A minibinder on the helical surface of a MarR regulator

The surface covered by this binder was a helical stretch near the start of its target, a DNA-binding MarR family transcriptional regulator from Actinomadura viridis. It had aspartates at one end, a hydrophobic middle, and arginines at the other end.

The target sequence: MPSPPPPAGAADPADDDVALGLLLAVAHARARHALNEALAPLGIEARHYGVLAALARHGPSSQRRLSTLLDVDKSAMVRIMDDLERRGLATRNRDAHDRRAYAIELTAEGRRAAREGGAVSAAVGGRLFGWLEPSDRALLVAMLTRISHRAAGDRDEDGGGD

The starting binder, 91 residues long: SPEMRALALFMLNAAGKLDDEALEEFMKLPDEEADEVYERIKKAAEAEGISEEDLELVIKDQKDSLEDLAERLKDEEVRKKLEEIIEKATN

Structure prediction before any mutation:
């Protein structure tokens, strides 16, 4: 069945959806860039801070758990871990319960970087989102949450055959 | 052009429009059709006030996800072309 032509003067809905997706990507990229700039004096990037924060919150963790928590693929996590280890911020230690597994732990310097990075991250968040009126913030959160839920549900439903 | 195809590829990926199948289909489009996709997306982005600087930043963010997709592609020739595009755009 052929699709009807769009009304005169109306934008193609498929193009509008692409533009909306790009707006979300731009907002994310700008936020990440702002965080990277703010973290630069600490010698770390947002991806490093993400791992440091997760370790500070959850304690020693496997690489697999960190990849899951942060939604980062295995090869990227390996590169991040190599960087953190080289900078003296984290170490790989043998797991006490499984000597063939490694737990990643913060060093003293890594704990300091996580705290300082946390303060920087909070300041950046204030600059990026502090202008939102409370009702606008609540609406934005609700809409983004709903979008995220549909994306996750579509993947599960398609895979599950709901 | 190779440049327009690359830009459209990164923009579509950033917009969440590429799974494995869509990526292979896009990579196999004739150059003229890939260029037309680029022009439509660019026009839509401009209408929403997205700047060239914004797009450059977004494109830089797509490297890891596109590398992951490239590793899963079955067509070796398409995978190699995609890897060349990623390397050129991010180096």
């Amino acid at each position: 069945m052929p699709s009807p032509p769009p009304p005169a003067g109306a934008a193609d809905p498929a193009d509008d959806d692409v533009a909306l997706g790009l707006l979300l990507a731009v907002a994310h990229a700008r936020a990440r860039h702002a965080l990277n700039e703010a973290l630069a004096p600490l010698g770390i990037e947002a991806r490093h801070y993400g791992v440091l924060a997760a370790l500070a919150r959850h304690g020693p963790s496997s690489q697999r758990r960190l990849s899951t928590l942060l939604d980062v693929d295995k090869s990227a996590m390996v590169r991040i871990m190599d960087d953190l280890e080289r900078r003296g911020l984290a170490t790989r230690n043998r797991d006490a319960h499984d000597r063939r597994a490694y737990a990643i732990e913060l060093t003293a310097e890594g704990r300091r970087a996580a705290r300082e990075g946390g303060a920087v991250s909070a300041a950046v968040g204030g600059r990026l989102f502090g202008w939102l009126e409370p009702s606008d913030r609540a609406l934005l959160v609700a809409m983004l949450t709903r979008i995220s839920h549909r994306a996750a549900g579509d993947r599960d439903e398609d895979g599950g055959g709901d | 052009s190779p440049e327009m195809r690359a830009l459209a590829l990164f923009m579509l990926n950033a917009a969440g429009k590429l799974d494995d199948e869509a990526l292979e289909e896009f990579m196999k489009l004739p150059d003229e059709e890939a260029d037309e996709v680029y022009e439509r997306i660019k026009k839509a982005a401009e209408a929403e006030g997205i700047s060239e600087e914004d797009l450059e930043l977004v494109i830089k963010d797509q490297k890891d996800s596109l590398e992951d997709l490239a590793e899963r592609l079955k067509d070796e020739e398409v995978r190699k072309k995609l890897e060349e595009i990623i390397e050129k755009a991010t180096n």

Nothing here was measured: the structures were modelled, and every effect on binding was judged from the modelled interface. Each trial mutated the parent, meaning the leading design at that point.

Trial 1 was D61M, replacing a helix 4 aspartate that formed a salt bridge with the target's R32. Predicted affinity held steady. The methionine lay against the target's A29, so a hydrophobic contact may have made up for the lost bridge.

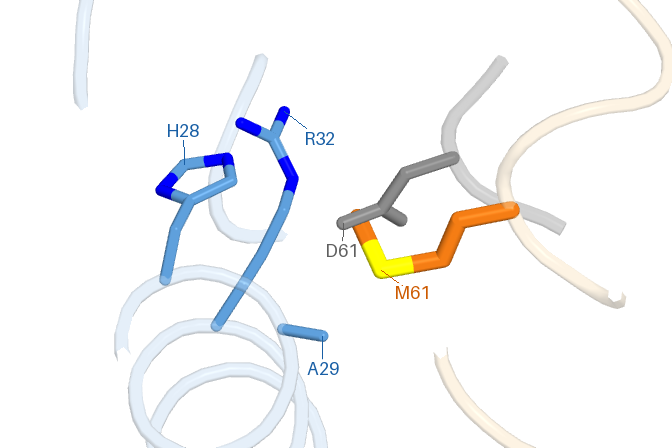
D61M beside target H28, A29 and R32, with the old side chain gray, the new one orange and the target's residues blue. Only one of the repeated predictions is pictured each time, with dashes for its possible hydrogen bonds; the text counts only contacts that most of the models share.

Trial 2, D64E, lengthened a helix 4 residue that only grazed the target's D73. The predicted effect was neutral. The binder moved, and the glutamate found no lasting partner, as might be expected at the edge of an interface.

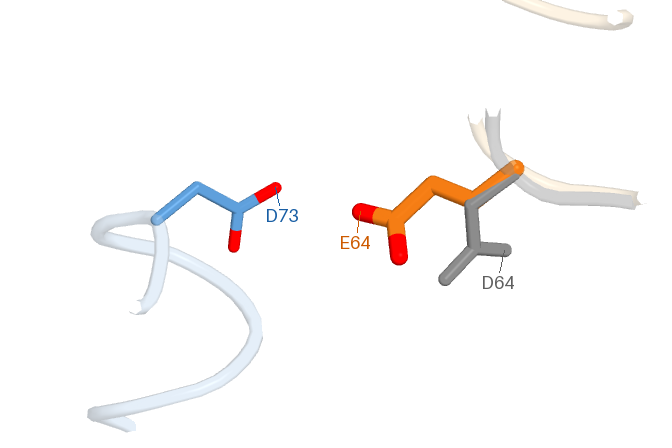
D64E near target D73, with the old binder overlaid on the new pose.

In trial 3, V58D changed a helix 4 valine that rested on the target's A25 and V26. Predicted affinity fell sharply. The aspartate kept only A25, and the binder's A15 lost the target's L22. Burying a charge against this nonpolar patch was probably costly.

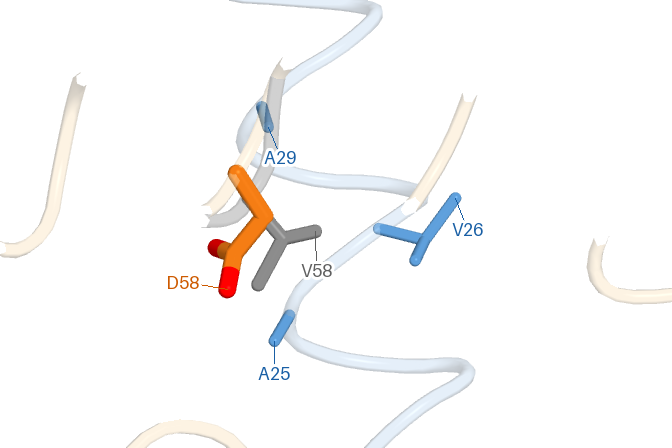
V58D with target A25, V26 and A29.

Trial 4 combined A15G/R40A/E48L. The binder's A15 had sat against target V18, G21 and L22, its R40 had bridged to target D12 and D15, and its E48 had touched target L23. This was a poorer predicted binder. The leucine added target A19, but the glycine made only glancing contacts and the salt bridges were gone. Either loss could have mattered.

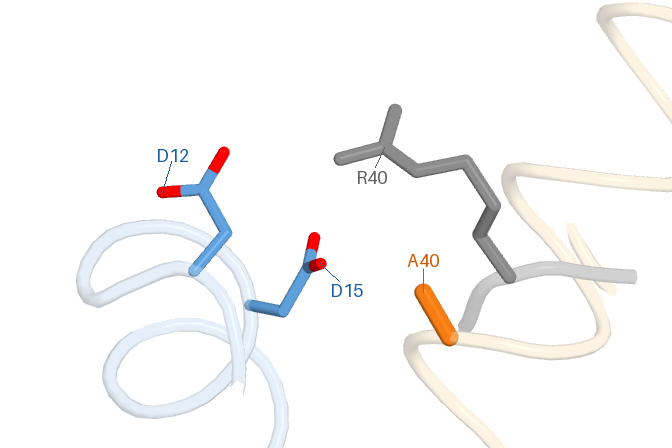
R40A with target D12 and D15.

Trial 5 was A44R/V58Y/D68Y. In the parent, A44 touched target D15, V58 covered target A25 and V26, and D68 lay near the like charge of target D73. The predicted effect was strongly negative. Although the arginine bridged to target D16, Y58 lost V26 and the binder shifted. No single mutation could be blamed.

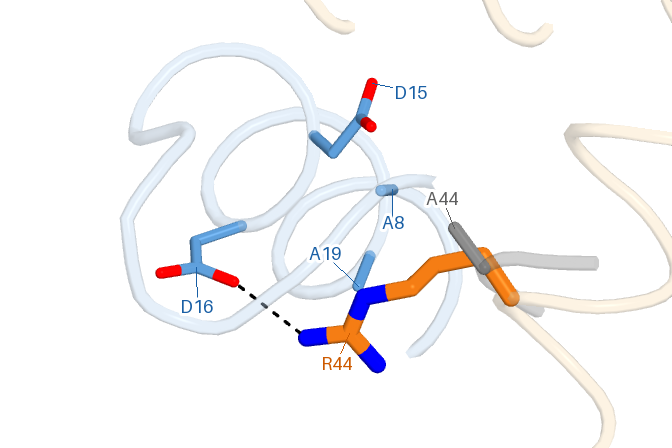
A44R with target A8, D15, D16 and A19.

Trial 6 made K17R, in a binder loop that leaned on the target's V18. Predicted affinity was essentially unchanged. Arginine kept that contact, presumably because it too has a long aliphatic stem.

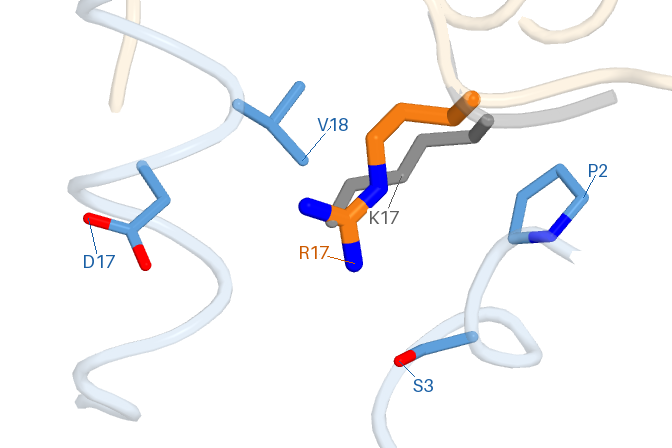
K17R with target P2, S3, D17 and V18.

Trial 7, K17Y/R40A/D61F, replaced the lysine on target V18, the arginine paired with target D12 and D15, and the aspartate paired with target R32. Predicted affinity dropped steeply, and the binder could not be placed reliably. Removing salt bridges at both ends of the site may have left it poorly anchored.

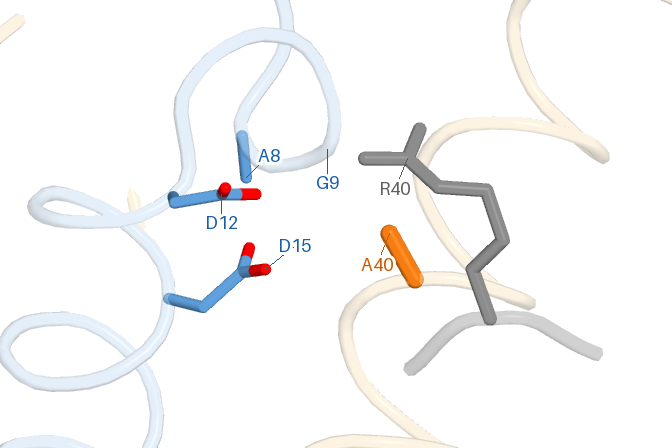
R40A with target A8, G9, D12 and D15.

In trial 8, A15E changed the helix 1 alanine nestled against target V18, G21 and L22. The variant was about as good a predicted binder as the parent. The glutamate merely brushed V18, while the binder resettled, gaining contacts with target A19 and V26. That rearrangement may have offset the loss.

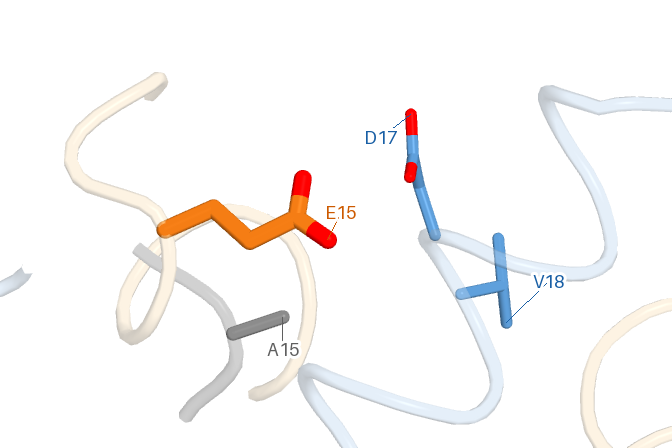
A15E near target D17 and V18, with the old binder overlaid on the new pose.

Trial 9 was K42S, at a helix 3 position with no regular contact with the target. Predicted affinity stayed level. The serine made none either, which probably explained the indifference.

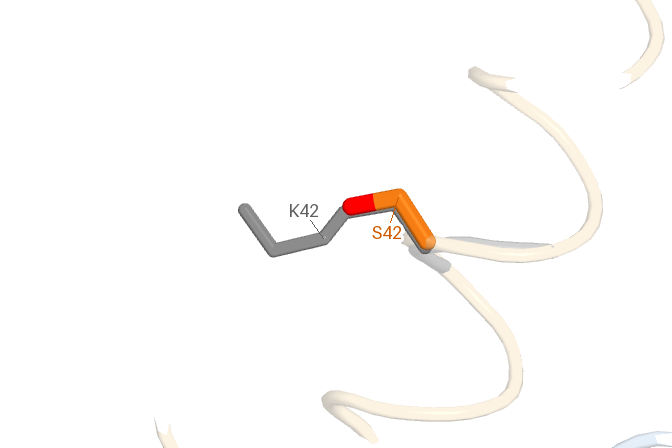
K42S, with the old binder overlaid on the new pose and no target residue close enough to draw.

Trial 10 tested V58Y alone, replacing the valine on target A25 and V26. The predicted effect was negligible. Tyrosine kept only A25, and the binder adjusted, losing some contacts while its L12 and L55 reached target V18 and L22, respectively. This parent apparently could accommodate the ring by moving.

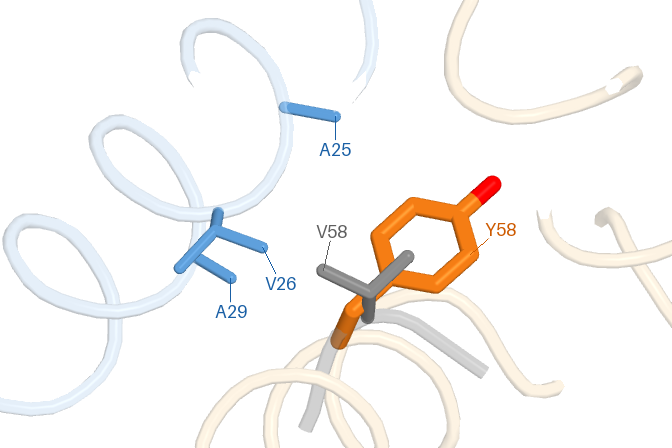
V58Y with target A25, V26 and A29.

Trial 11 was M11L/R40L/D61L. The binder's M11 had touched target L22, while R40 and D61 held the salt bridges to target D12, D15 and R32. The result was a much poorer predicted binder, with no dependable placement. As in trial 7, losing both charged anchors was a plausible cause, though a third mutation came with them.

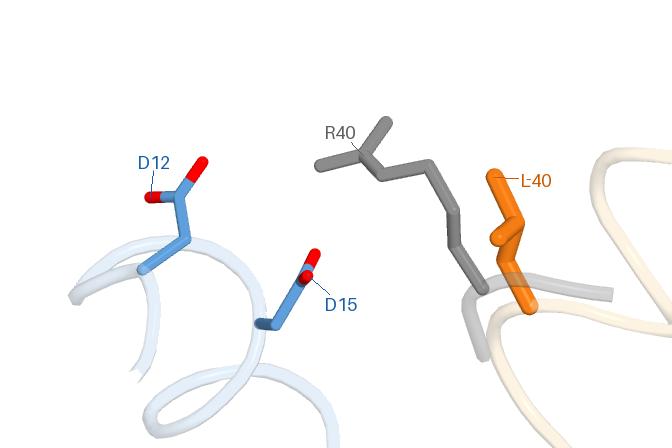
R40L near target D12 and D15, with the variant overlaid on the earlier design's pose.

Trial 12, D54V, changed a helix 4 aspartate that touched target V26 and paired with target R30. Predicted affinity fell. Valine kept the V26 contact but could not form the salt bridge, and the binder shifted, suggesting that the charge mattered here.

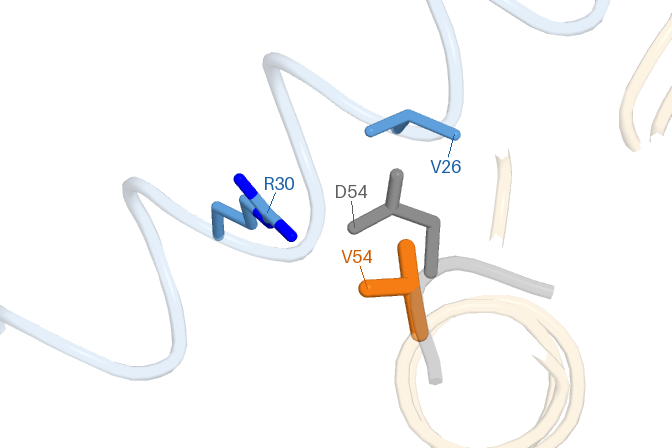
D54V with target V26 and R30.

Trial 13 brought together A44L/E56K/D64E. The binder's A44 had touched target D15, E56 had no lasting partner, and D64 skimmed target D73. Predicted affinity rose, and this variant became the parent. Leucine reached target V18 as well as D15, while K56 and E64 made no stable contacts. The binder resettled, picking up target A19 through E48 and V26 through I50, and its D68 left target D73. Fuller hydrophobic packing by the leucine was a reasonable explanation, but it was never tested alone.

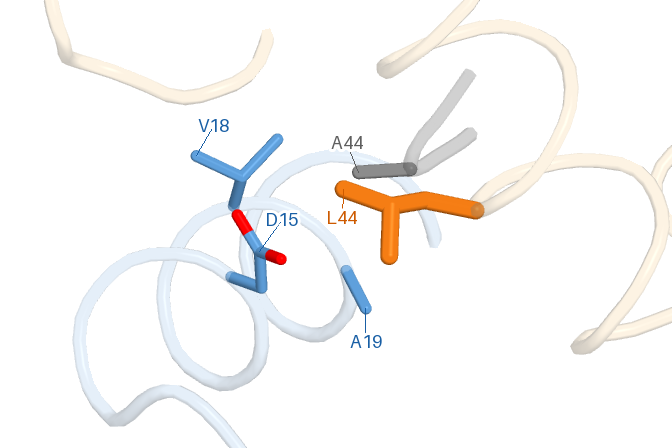
A44L with target D15, V18 and A19.

Trial 14 applied M11L/L57I/D61V to the new parent. There, M11 touched target L22, L57 lay along target R30 and H33, and D61 met target A29 and R32. The predicted effect was negative. L11 kept its contact, but I57 and V61 both touched only A29. Losing the basic end of the site may have hurt, although D61M had shown that the R32 bridge alone could be spared in the starting design.

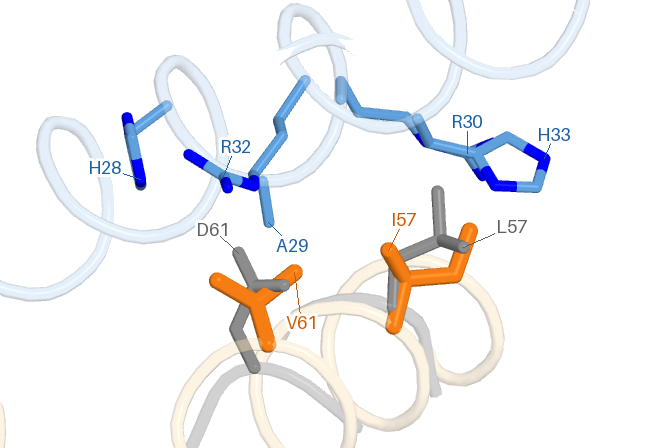
L57I and D61V with target H28, A29, R30, R32 and H33.

Trial 15 returned to V58Y, with the valine still resting on target A25 and V26. Predicted affinity plunged, and no trustworthy arrangement of the complex emerged. Perhaps this parent could no longer make the adjustment seen in trial 10. The same mutation had given different answers in different backgrounds.

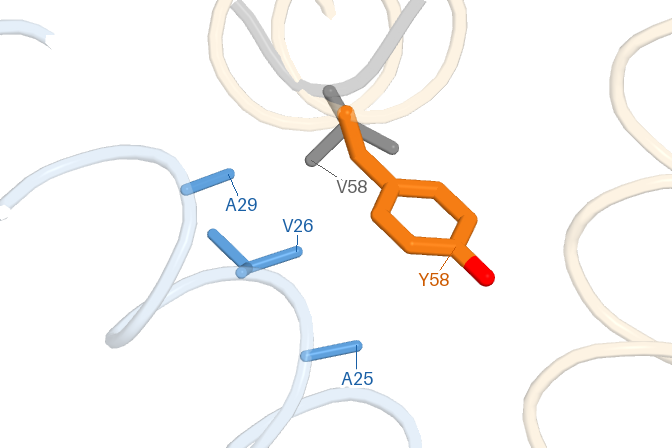
V58Y with target A25, V26 and A29.

Trial 16 was S65D, at a helix 4 serine with no persistent target contact. The variant was a better predicted binder and became the parent. The aspartate had no persistent contact either, so the contacts did not explain the gain.

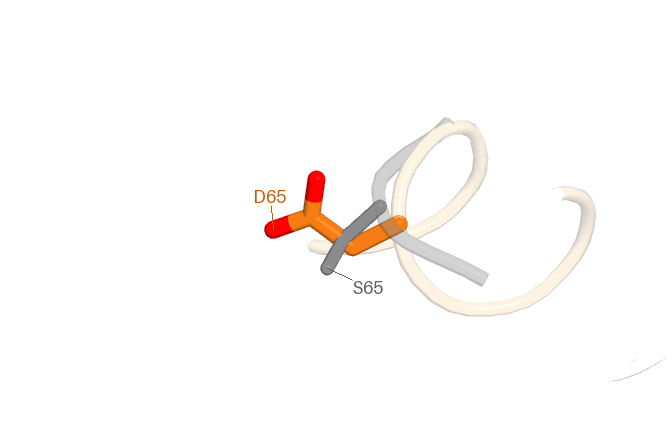
S65D, with no target residue close enough to draw.

The best design overall carried A44L/E56K/D64E/S65D. It was a far better predicted binder than the start, with a confidently modelled interface.

Its sequence: SPEMRALALFMLNAAGKLDDEALEEFMKLPDEEADEVYERIKKLAEAEGISEEDLKLVIKDQKEDLEDLAERLKDEEVRKKLEEIIEKATN

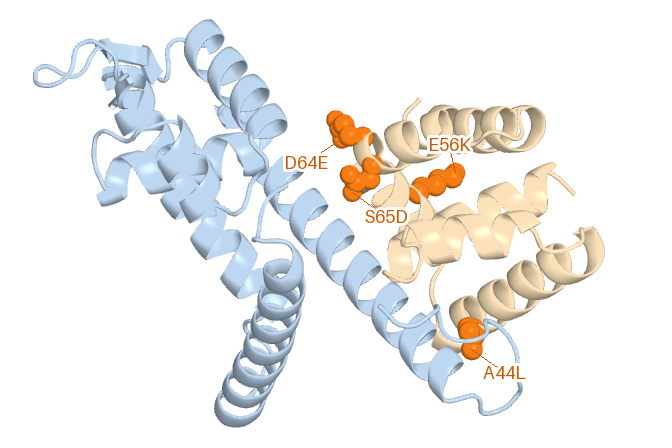
The whole final complex, with the target pale blue, the binder pale orange and the side chains that differ from the start as orange spheres.

So what did this target want? The predictions favored a nonpolar middle flanked by complementary charges. The binder's M11, A15, L44, I50 and V58 covered the target's V18, L22, L23, A25 and V26, with E48 lying across target A19 and L23. Position 58 was best left a compact hydrophobic residue: aspartate was heavily penalized, and tyrosine was tolerated only in the starting background. Leucine at 44 belonged to a favored combination.

At the acidic end, the final model paired the binder's K17 with target D17 and its R40 with target D15. Every variant lacking R40 fared worse, though each carried other mutations. At the basic end, the predictions favored an acid at binder position 54 facing target R30, with L57 along target R30 and H33, and D61 facing target R32, where methionine was also accepted. The things to avoid were a charge at position 58, loss of the R30 bridge, and stripping salt bridges from both ends at once.